# Fitting a minibinder to ribosomal protein uL24

This site on the large ribosomal subunit protein uL24 of *Moorella thermoacetica* posed a problem of mixed chemistry. Positive charges, nonpolar side chains and exposed polar groups shared one surface, and a binder had to make up for the water it displaced from each polar atom it buried.

Target sequence: MATPRVHVKKGDTVMVITGKDAGKKGKVLSVEPARGRVVVEGVNIVKRHTRPTQKMPQGGIIEKEAPVASSNVMLFCNKCNRPTRIGRQILADGTKTRVCKKCGEVID

Starting binder, 68 residues: GEEEFPPDEETIEDGVANALEEGGEEEAIEIAADLYRRNPEAAYKVARKLGFTEEQIRRIIELAEAQS

Co-folded model of the target and the binder:
């Protein structure tokens, strides 16, 4: 995994730009860098039949987020109130940080 | 919601450019095709602006139409 294909990080607010969930915003719950996928809160919800348990002997149906391709989402800049690309800025102390490419707002 | 999508030209350009960086040509074509279905005039303009060849643009349109 010399070249990660995921530009967003857990905790980022992103917007889905393609697919059935286009236009939805959510927080990144996890990333799968080796596969180039992300799990976003409220996005790509799938239904699973759960195993029977003592409390629910017939099992049940739960909904959970499934991974989507990272290219399907973009960082959402709260200041610009729109999806944006991630830029990089080097601070005076030499630290690199991620910024909104449109307005320069620090994302980290 | 309709205030978030359909995407404008700027959003389409950023999305396709991002897909090119992350996944390369094939992934970018898939993303561009979906955006073409949502806003064909803007997506076509963006594809030309980003330097897609005539063949790639034809591929984008074909893929968009196959999914409609």

All structures and binding outcomes here were computed, and experiments might show something different. Each candidate was made by swapping binder residues in the running best and was then compared with it.

## Helix 1 and the target's basic residues

Assuming the binder acquired A17E, N18I and E30R, the complex was predicted to be more stable. Binder Ala17 had only grazed target Arg85, whereas Glu17 formed a salt bridge with it. Binder Ile18 replaced a loosely engaged asparagine and packed against target His7, Met74 and Arg85. On helix 2, the previously idle position 30 gained a hydrogen bond to target Asn72. Any of these could have helped, and all three swaps entered the running best.

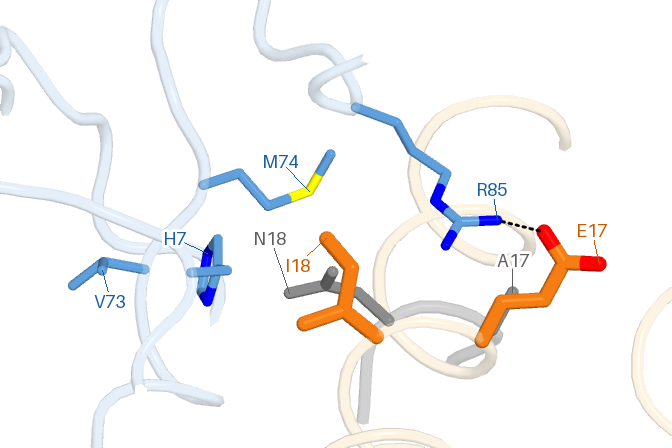
N18I and A17E are shown near target His7, Met74 and Arg85, with old side chains gray, new ones orange and target residues blue. The close-ups each come from a single predicted structure, whose polar contacts are dashed; the text counts only contacts that most of the models share.

With F5Y, G15A, E22D and T53S introduced, the predicted verdict for binding was little change. Binder Tyr5 covered the same patch as phenylalanine, Ala15 remained marginal, and Ser53 stayed off the target. The shorter Asp22 kept hydrogen bonds to target His7 and Ser70, lost the one to Ser71 and gained a backbone pairing with Arg5. Keeping a carboxylate may have made that swap tolerable. The running best stood.

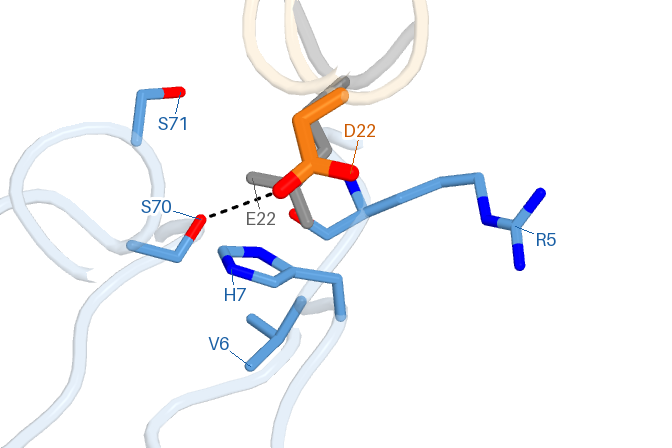
E22D is shown with target Arg5, His7, Ser70 and Ser71.

When D8Y, E21Q and E22Y were modeled, the complex was greatly destabilized. Binder Tyr22 lay against target Arg5, Val6 and His7 without glutamate's hydrogen bonds. Neutral Gln21 gave up the salt bridge to target Arg85, and Tyr8 found no steady partner. The binder had shed three acids facing a basic surface, a plausible cause of the loss, and the swaps were dropped.

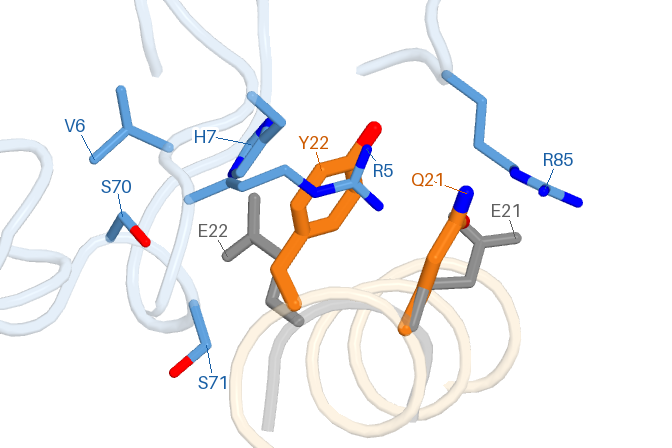
E22Y and E21Q are shown with target Arg5, His7, Ser70 and Arg85.

Assuming the binder took on E17W, E22S and R30K, a less stable complex was expected. Binder Trp17 rested on target Arg85 but could not pair with its charge. Ser22 met target Arg5 and seemed too short to bridge His7, Ser70 and Ser71, while binder Lys30 did not keep arginine's hydrogen bond to target Asn72. Each swap had removed a polar interaction, and none was kept.

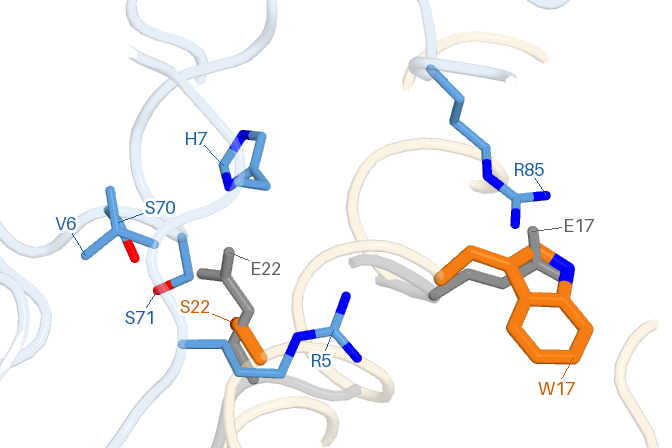
E22S and E17W appear beside target Arg5, His7, Ser71 and Arg85.

## Helices 1 and 2 around target Thr18

With G15A, E17T, I18Q and D34T introduced, the computed verdict was impaired binding. Binder Thr17 lost the salt bridge to target Arg85. Gln18 hydrogen-bonded to target His7 and the Val73 backbone, but gave up isoleucine's packing on Met74 and Arg85. Binder Thr34 bonded to target Thr18 instead of the Gly19 backbone, and binder Ala15 again made little contact. The new hydrogen bonds apparently did not repay the losses, and the candidate was set aside.

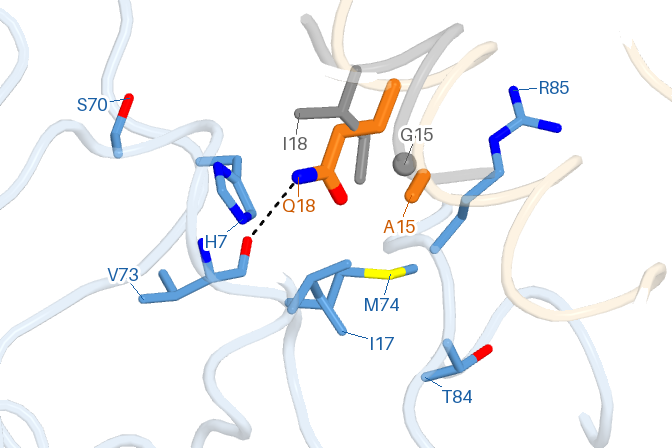
I18Q and G15A are shown with target His7, Ile17, Val73 and Met74.

When E10D, E21Y and D34S were modeled, the complex was destabilized. Binder Glu10 had formed salt bridges with target Arg82 and Lys102, but aspartate, a methylene shorter, held only Lys102. Binder Tyr21 exchanged the bridge to target Arg85 for contact with Thr3. Ser34, like threonine before it, bonded to target Thr18 and let go of Gly19. Reduced charge pairing was a likely contributor, and the running best was retained.

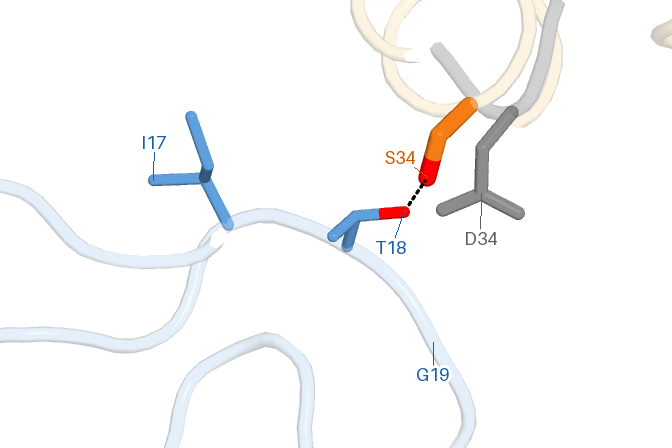
D34S is shown beside target Ile17, Thr18 and Gly19.

Assuming the binder acquired D8E, E22T and D34F, the complex was predicted to be far less stable. No reliable binding arrangement emerged, so contacts could not explain the result. The swaps removed the binder's Glu22 and Asp34, which had hydrogen-bonded to the target backbone at His7 and Gly19, and losing both may have been too much. The candidate was discarded.

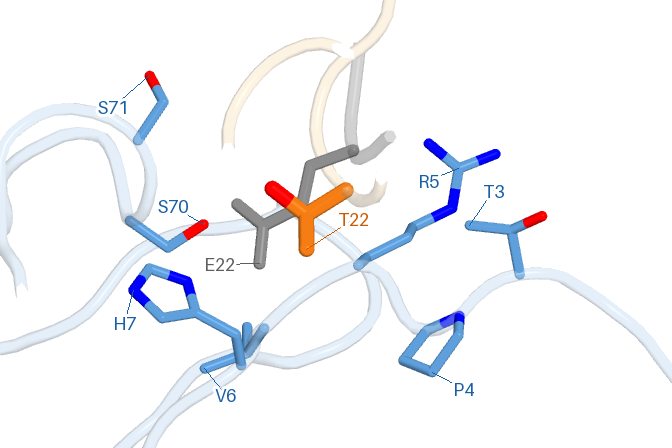
E22T is shown with target Arg5, His7, Ser70 and Ser71.

With E10A, G15H and R30L introduced, the predicted verdict was severe impairment. The binder could not be placed with confidence. Judging from the old contacts, Ala10 forfeited the salt bridges to target Arg82 and Lys102, and Leu30 the hydrogen bond to target Asn72. Histidine might also have crowded the space beside binder position 15. None of these went forward.

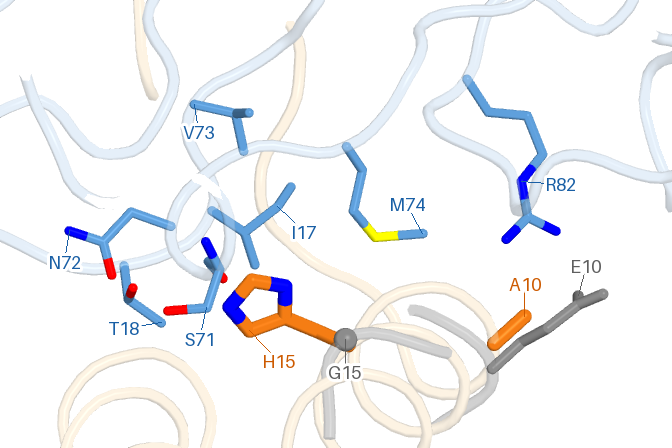
G15H and E10A appear with target Ile17, Thr18, Met74 and Arg82.

When E17A, G23M and I31V were modeled, the complex lost stability. Binder Ala17 surrendered the salt bridge to target Arg85, and Val31 only brushed target Thr18 and Ser71, where the larger isoleucine had packed. Binder Met23 reached target Pro4, apparently without offsetting the losses. The running best was unchanged.

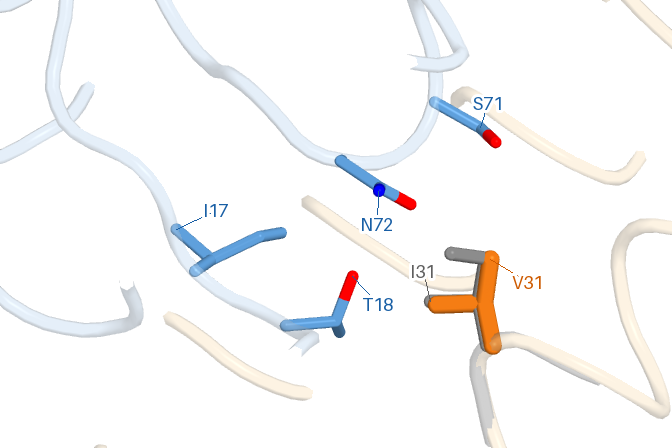
I31V is shown with target Ile17, Thr18, Ser71 and Asn72.

Assuming the binder took on G15N, I31V and K45R, a more stable complex was expected. Binder Gly15 had scarcely met the target, whereas Asn15 packed against target Ile17 and Met74 and hydrogen-bonded to Thr18 and the Ser71 backbone. A compact amide seemed to suit this partly nonpolar, partly polar gap. Binder Val31 kept its packing on target Thr18, and Arg45 lay outside the interface. The contacts pointed to Asn15, though it was not tested alone, and this candidate became the running best.

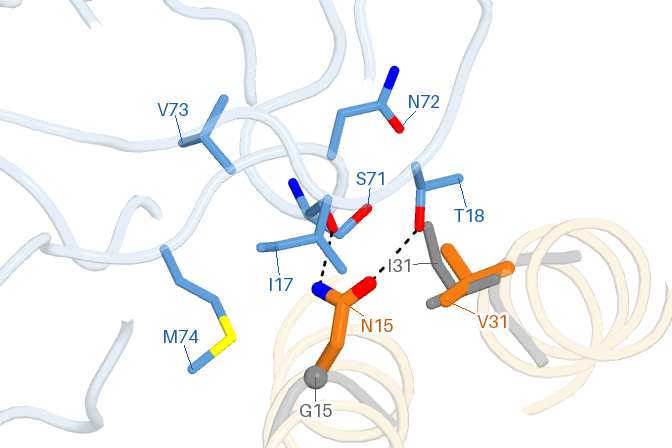
G15N and I31V are shown with target Ile17, Thr18, Ser71 and Met74.

## The ends of helix 1 and the N-terminal loop

With E17Y, E21D and E22H introduced, the computed verdict was much weaker binding. The binder's placement was too uncertain to read new contacts. Its Glu17 and Glu21 had both paired with target Arg85, and its Glu22 had bonded to target His7 and Ser70. Removing two acids and shortening the third probably undid this end of the helix's attachment. The swaps were dropped.

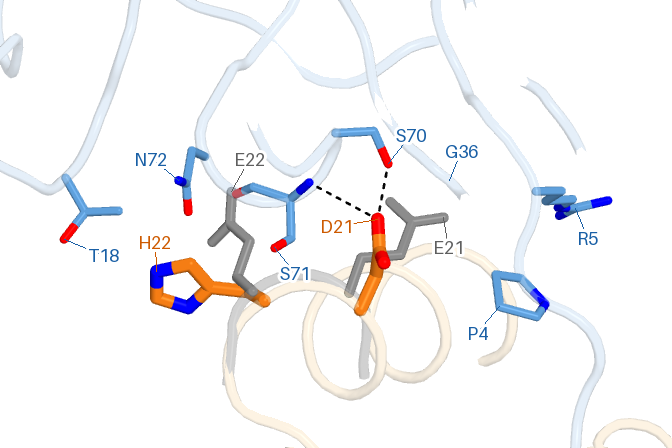
E22H and E21D are shown with target Arg5, Ser70 and Ser71, with the old binder laid onto the new pose.

When E3G, F5Y, T53S and E65R were modeled, the complex was slightly stabilized. Binder positions 3, 53 and 65 had no steady target contact before or after. Tyr5 kept phenylalanine's packing on target Ala22 and Gly23 but lost that on Met15 and Ile17. The contacts did not explain the small gain, and all four swaps joined the running best.

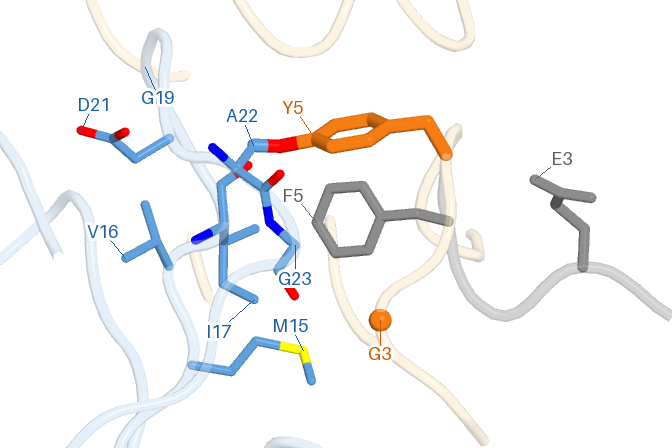
F5Y and E3G appear near target Met15, Ile17, Ala22 and Gly23.

Assuming the binder acquired E2P, T11I and E13R, the complex was predicted to be slightly more stable. Binder Thr11 had packed on target Ile17 and Pro83 and hydrogen-bonded to Arg82. Isoleucine, also branched but nonpolar, lay against all of them, perhaps making up for the lost bond with added packing. Binder Pro2 and Arg13 made no lasting contact. The three swaps were carried forward together.

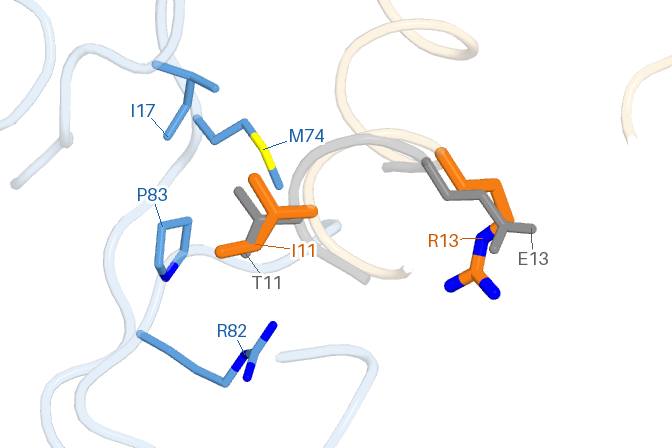
T11I and E13R are shown with target Ile17, Met74, Arg82 and Pro83.

## The central face and its polar borders

With G3E, I11T and N15G introduced, the predicted verdict was essentially no change. Binder Thr11 regained its hydrogen bond to target Arg82, Glu3 stayed free, and Gly15 lost the amide's bonds to target Thr18 and Ser71. A new salt bridge from binder Asp14 to target Arg82 may have compensated. Asn15 thus looked dispensable in this setting, although the running best kept it and took none of these swaps.

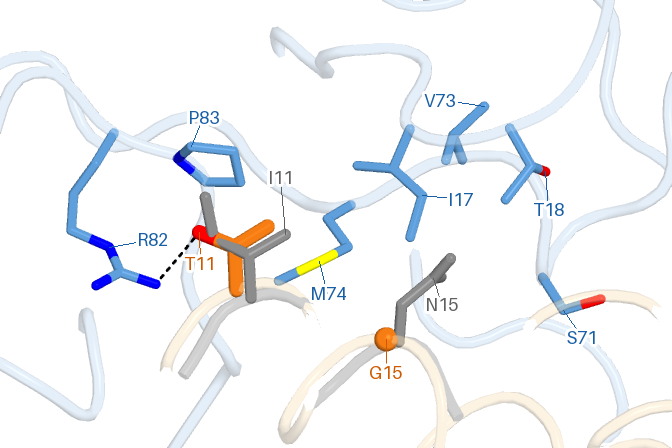
I11T and N15G are shown with target Ile17, Thr18, Ser71 and Arg82.

When P2L, E10Q and I18R were modeled, the complex was strongly destabilized. There was no trustworthy pose to inspect. Binder Gln10 lacked the charge that had paired with target Arg82 and Lys102, and Arg18 put a positive charge where isoleucine had touched target His7 and Arg85. Either seemed a likelier cause than the swap at binder position 2, which had been clear of the target. The candidate was discarded.

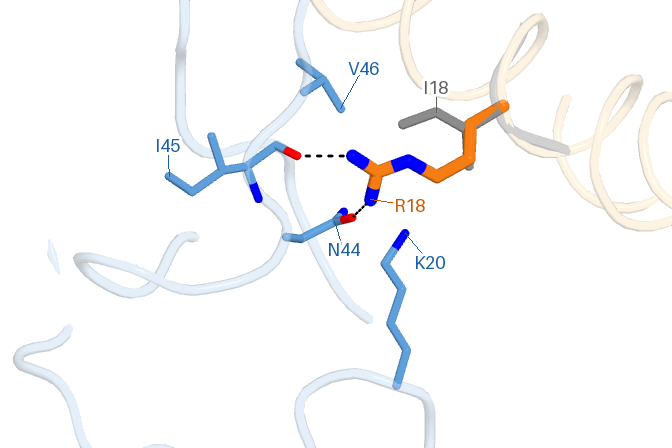
I18R is shown with target Lys20, Asn44, Ile45 and Val46, with the old binder laid onto the new pose.

Assuming the binder took on P2V, E22H, E27Q and R38T, a far less stable complex was expected. Its geometry was uncertain, leaving only the old contacts as clues. Binder Glu22 had bonded to target His7, Ser70 and Ser71, binder Glu27 to target Ser71, and binder Arg38 to the target backbone at Ile17 and Gly19. Disturbing hydrogen bonds on both helices could have accounted for the loss. The running best stood.

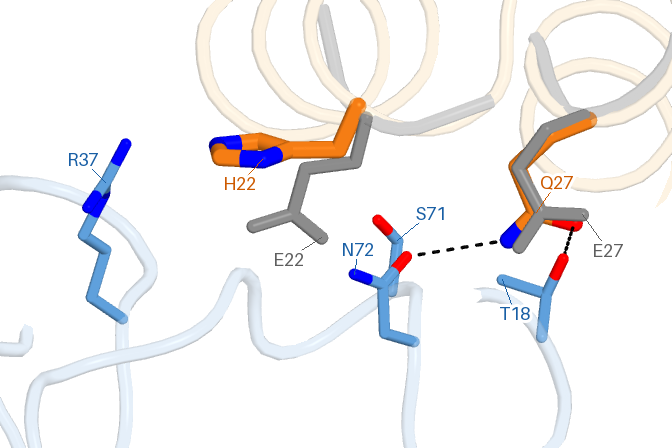
E22H and E27Q are shown with target Thr18, Arg37, Ser71 and Asn72, with the old binder laid onto the new pose.

With G3D, I11T, N15A and E55R introduced, the computed verdict for binding was about the same. Binder Thr11 again bonded to target Arg82, while Ala15 only skimmed target Ile17 and Met74. Binder Asp3 and Arg55 had no steady partners. New contacts from binder Glu4 to target Met15, Phe76 and Asn81 possibly balanced the missing amide. The swaps were not adopted.

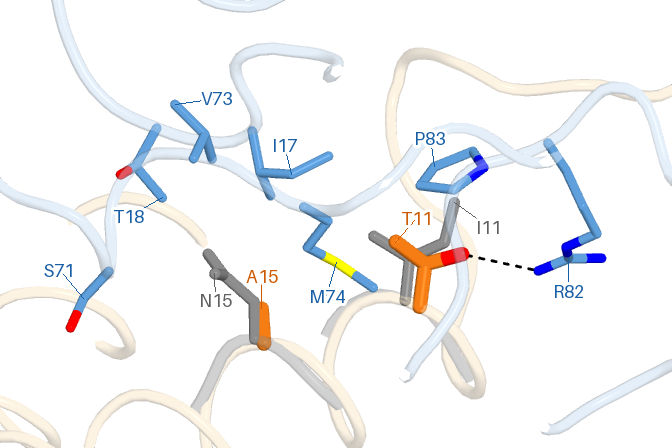
I11T and N15A appear with target Ile17, Thr18, Met74 and Arg82.

When I11T, N15A and E17S were modeled, the complex was largely unaffected. Binder Thr11, Ala15 and Glu4 behaved as in the previous candidate, and Ser17 lost the salt bridge to target Arg85. That bridge therefore seemed expendable here, perhaps because binder Glu21 remained, so earlier losses involving position 17 could not simply be blamed on it. The running best was retained.

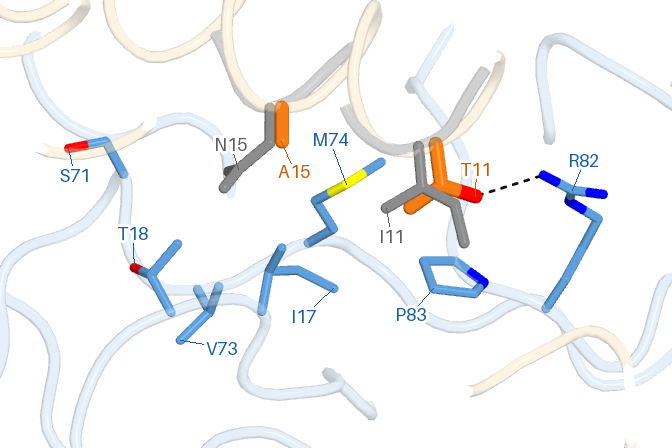
I11T and N15A are shown with target Ile17, Ser71, Arg82 and Pro83.

## The whole interface

The best design overall carried E2P, E3G, F5Y, T11I, E13R, G15N, A17E, N18I, E30R, I31V, K45R, T53S and E65R. It was predicted to bind far better than the starting design, and its interface was modeled with confidence.

Final sequence: GPGEYPPDEEIIRDNVEIALEEGGEEEAIRVAADLYRRNPEAAYRVARKLGFSEEQIRRIIELARAQS

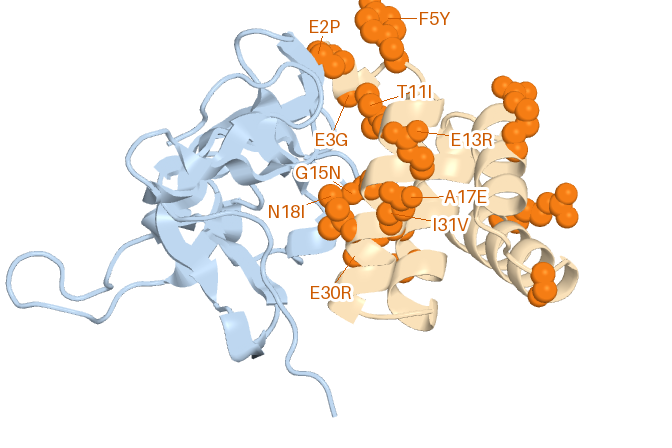
The final complex is shown with the target pale blue, the binder pale orange and the side chains that differ from the start as orange spheres.

The predictions favored an acidic face on binder helix 1. Glu10 spanned target Arg82 and Lys102, while binder Glu21 paired with target Arg85, assisted by the more replaceable Glu17. Binder position 22 did best with a carboxylate beside target His7 and Ser70: aspartate was tolerated, but every candidate with tyrosine, serine, threonine or histidine there fared worse.

Between the acids, the models favored nonpolar packing from binder Ile18 and accepted isoleucine or threonine at position 11. Asparagine at binder position 15 added hydrogen bonds, though glycine and alanine appeared in comparable designs. On helix 2, the favored side chains were hydrogen-bonding ones: Glu27 and Arg30 for target Ser71 and Asn72, and binder Asp34 and Arg38 for the target backbone around Gly19.

Because swaps always came in groups, these preferences remained inferences. The predictions argued against removing several interface acids at once, trading their polar contacts for aromatic bulk, replacing binder Asp34, or putting a polar or positive side chain at binder position 18.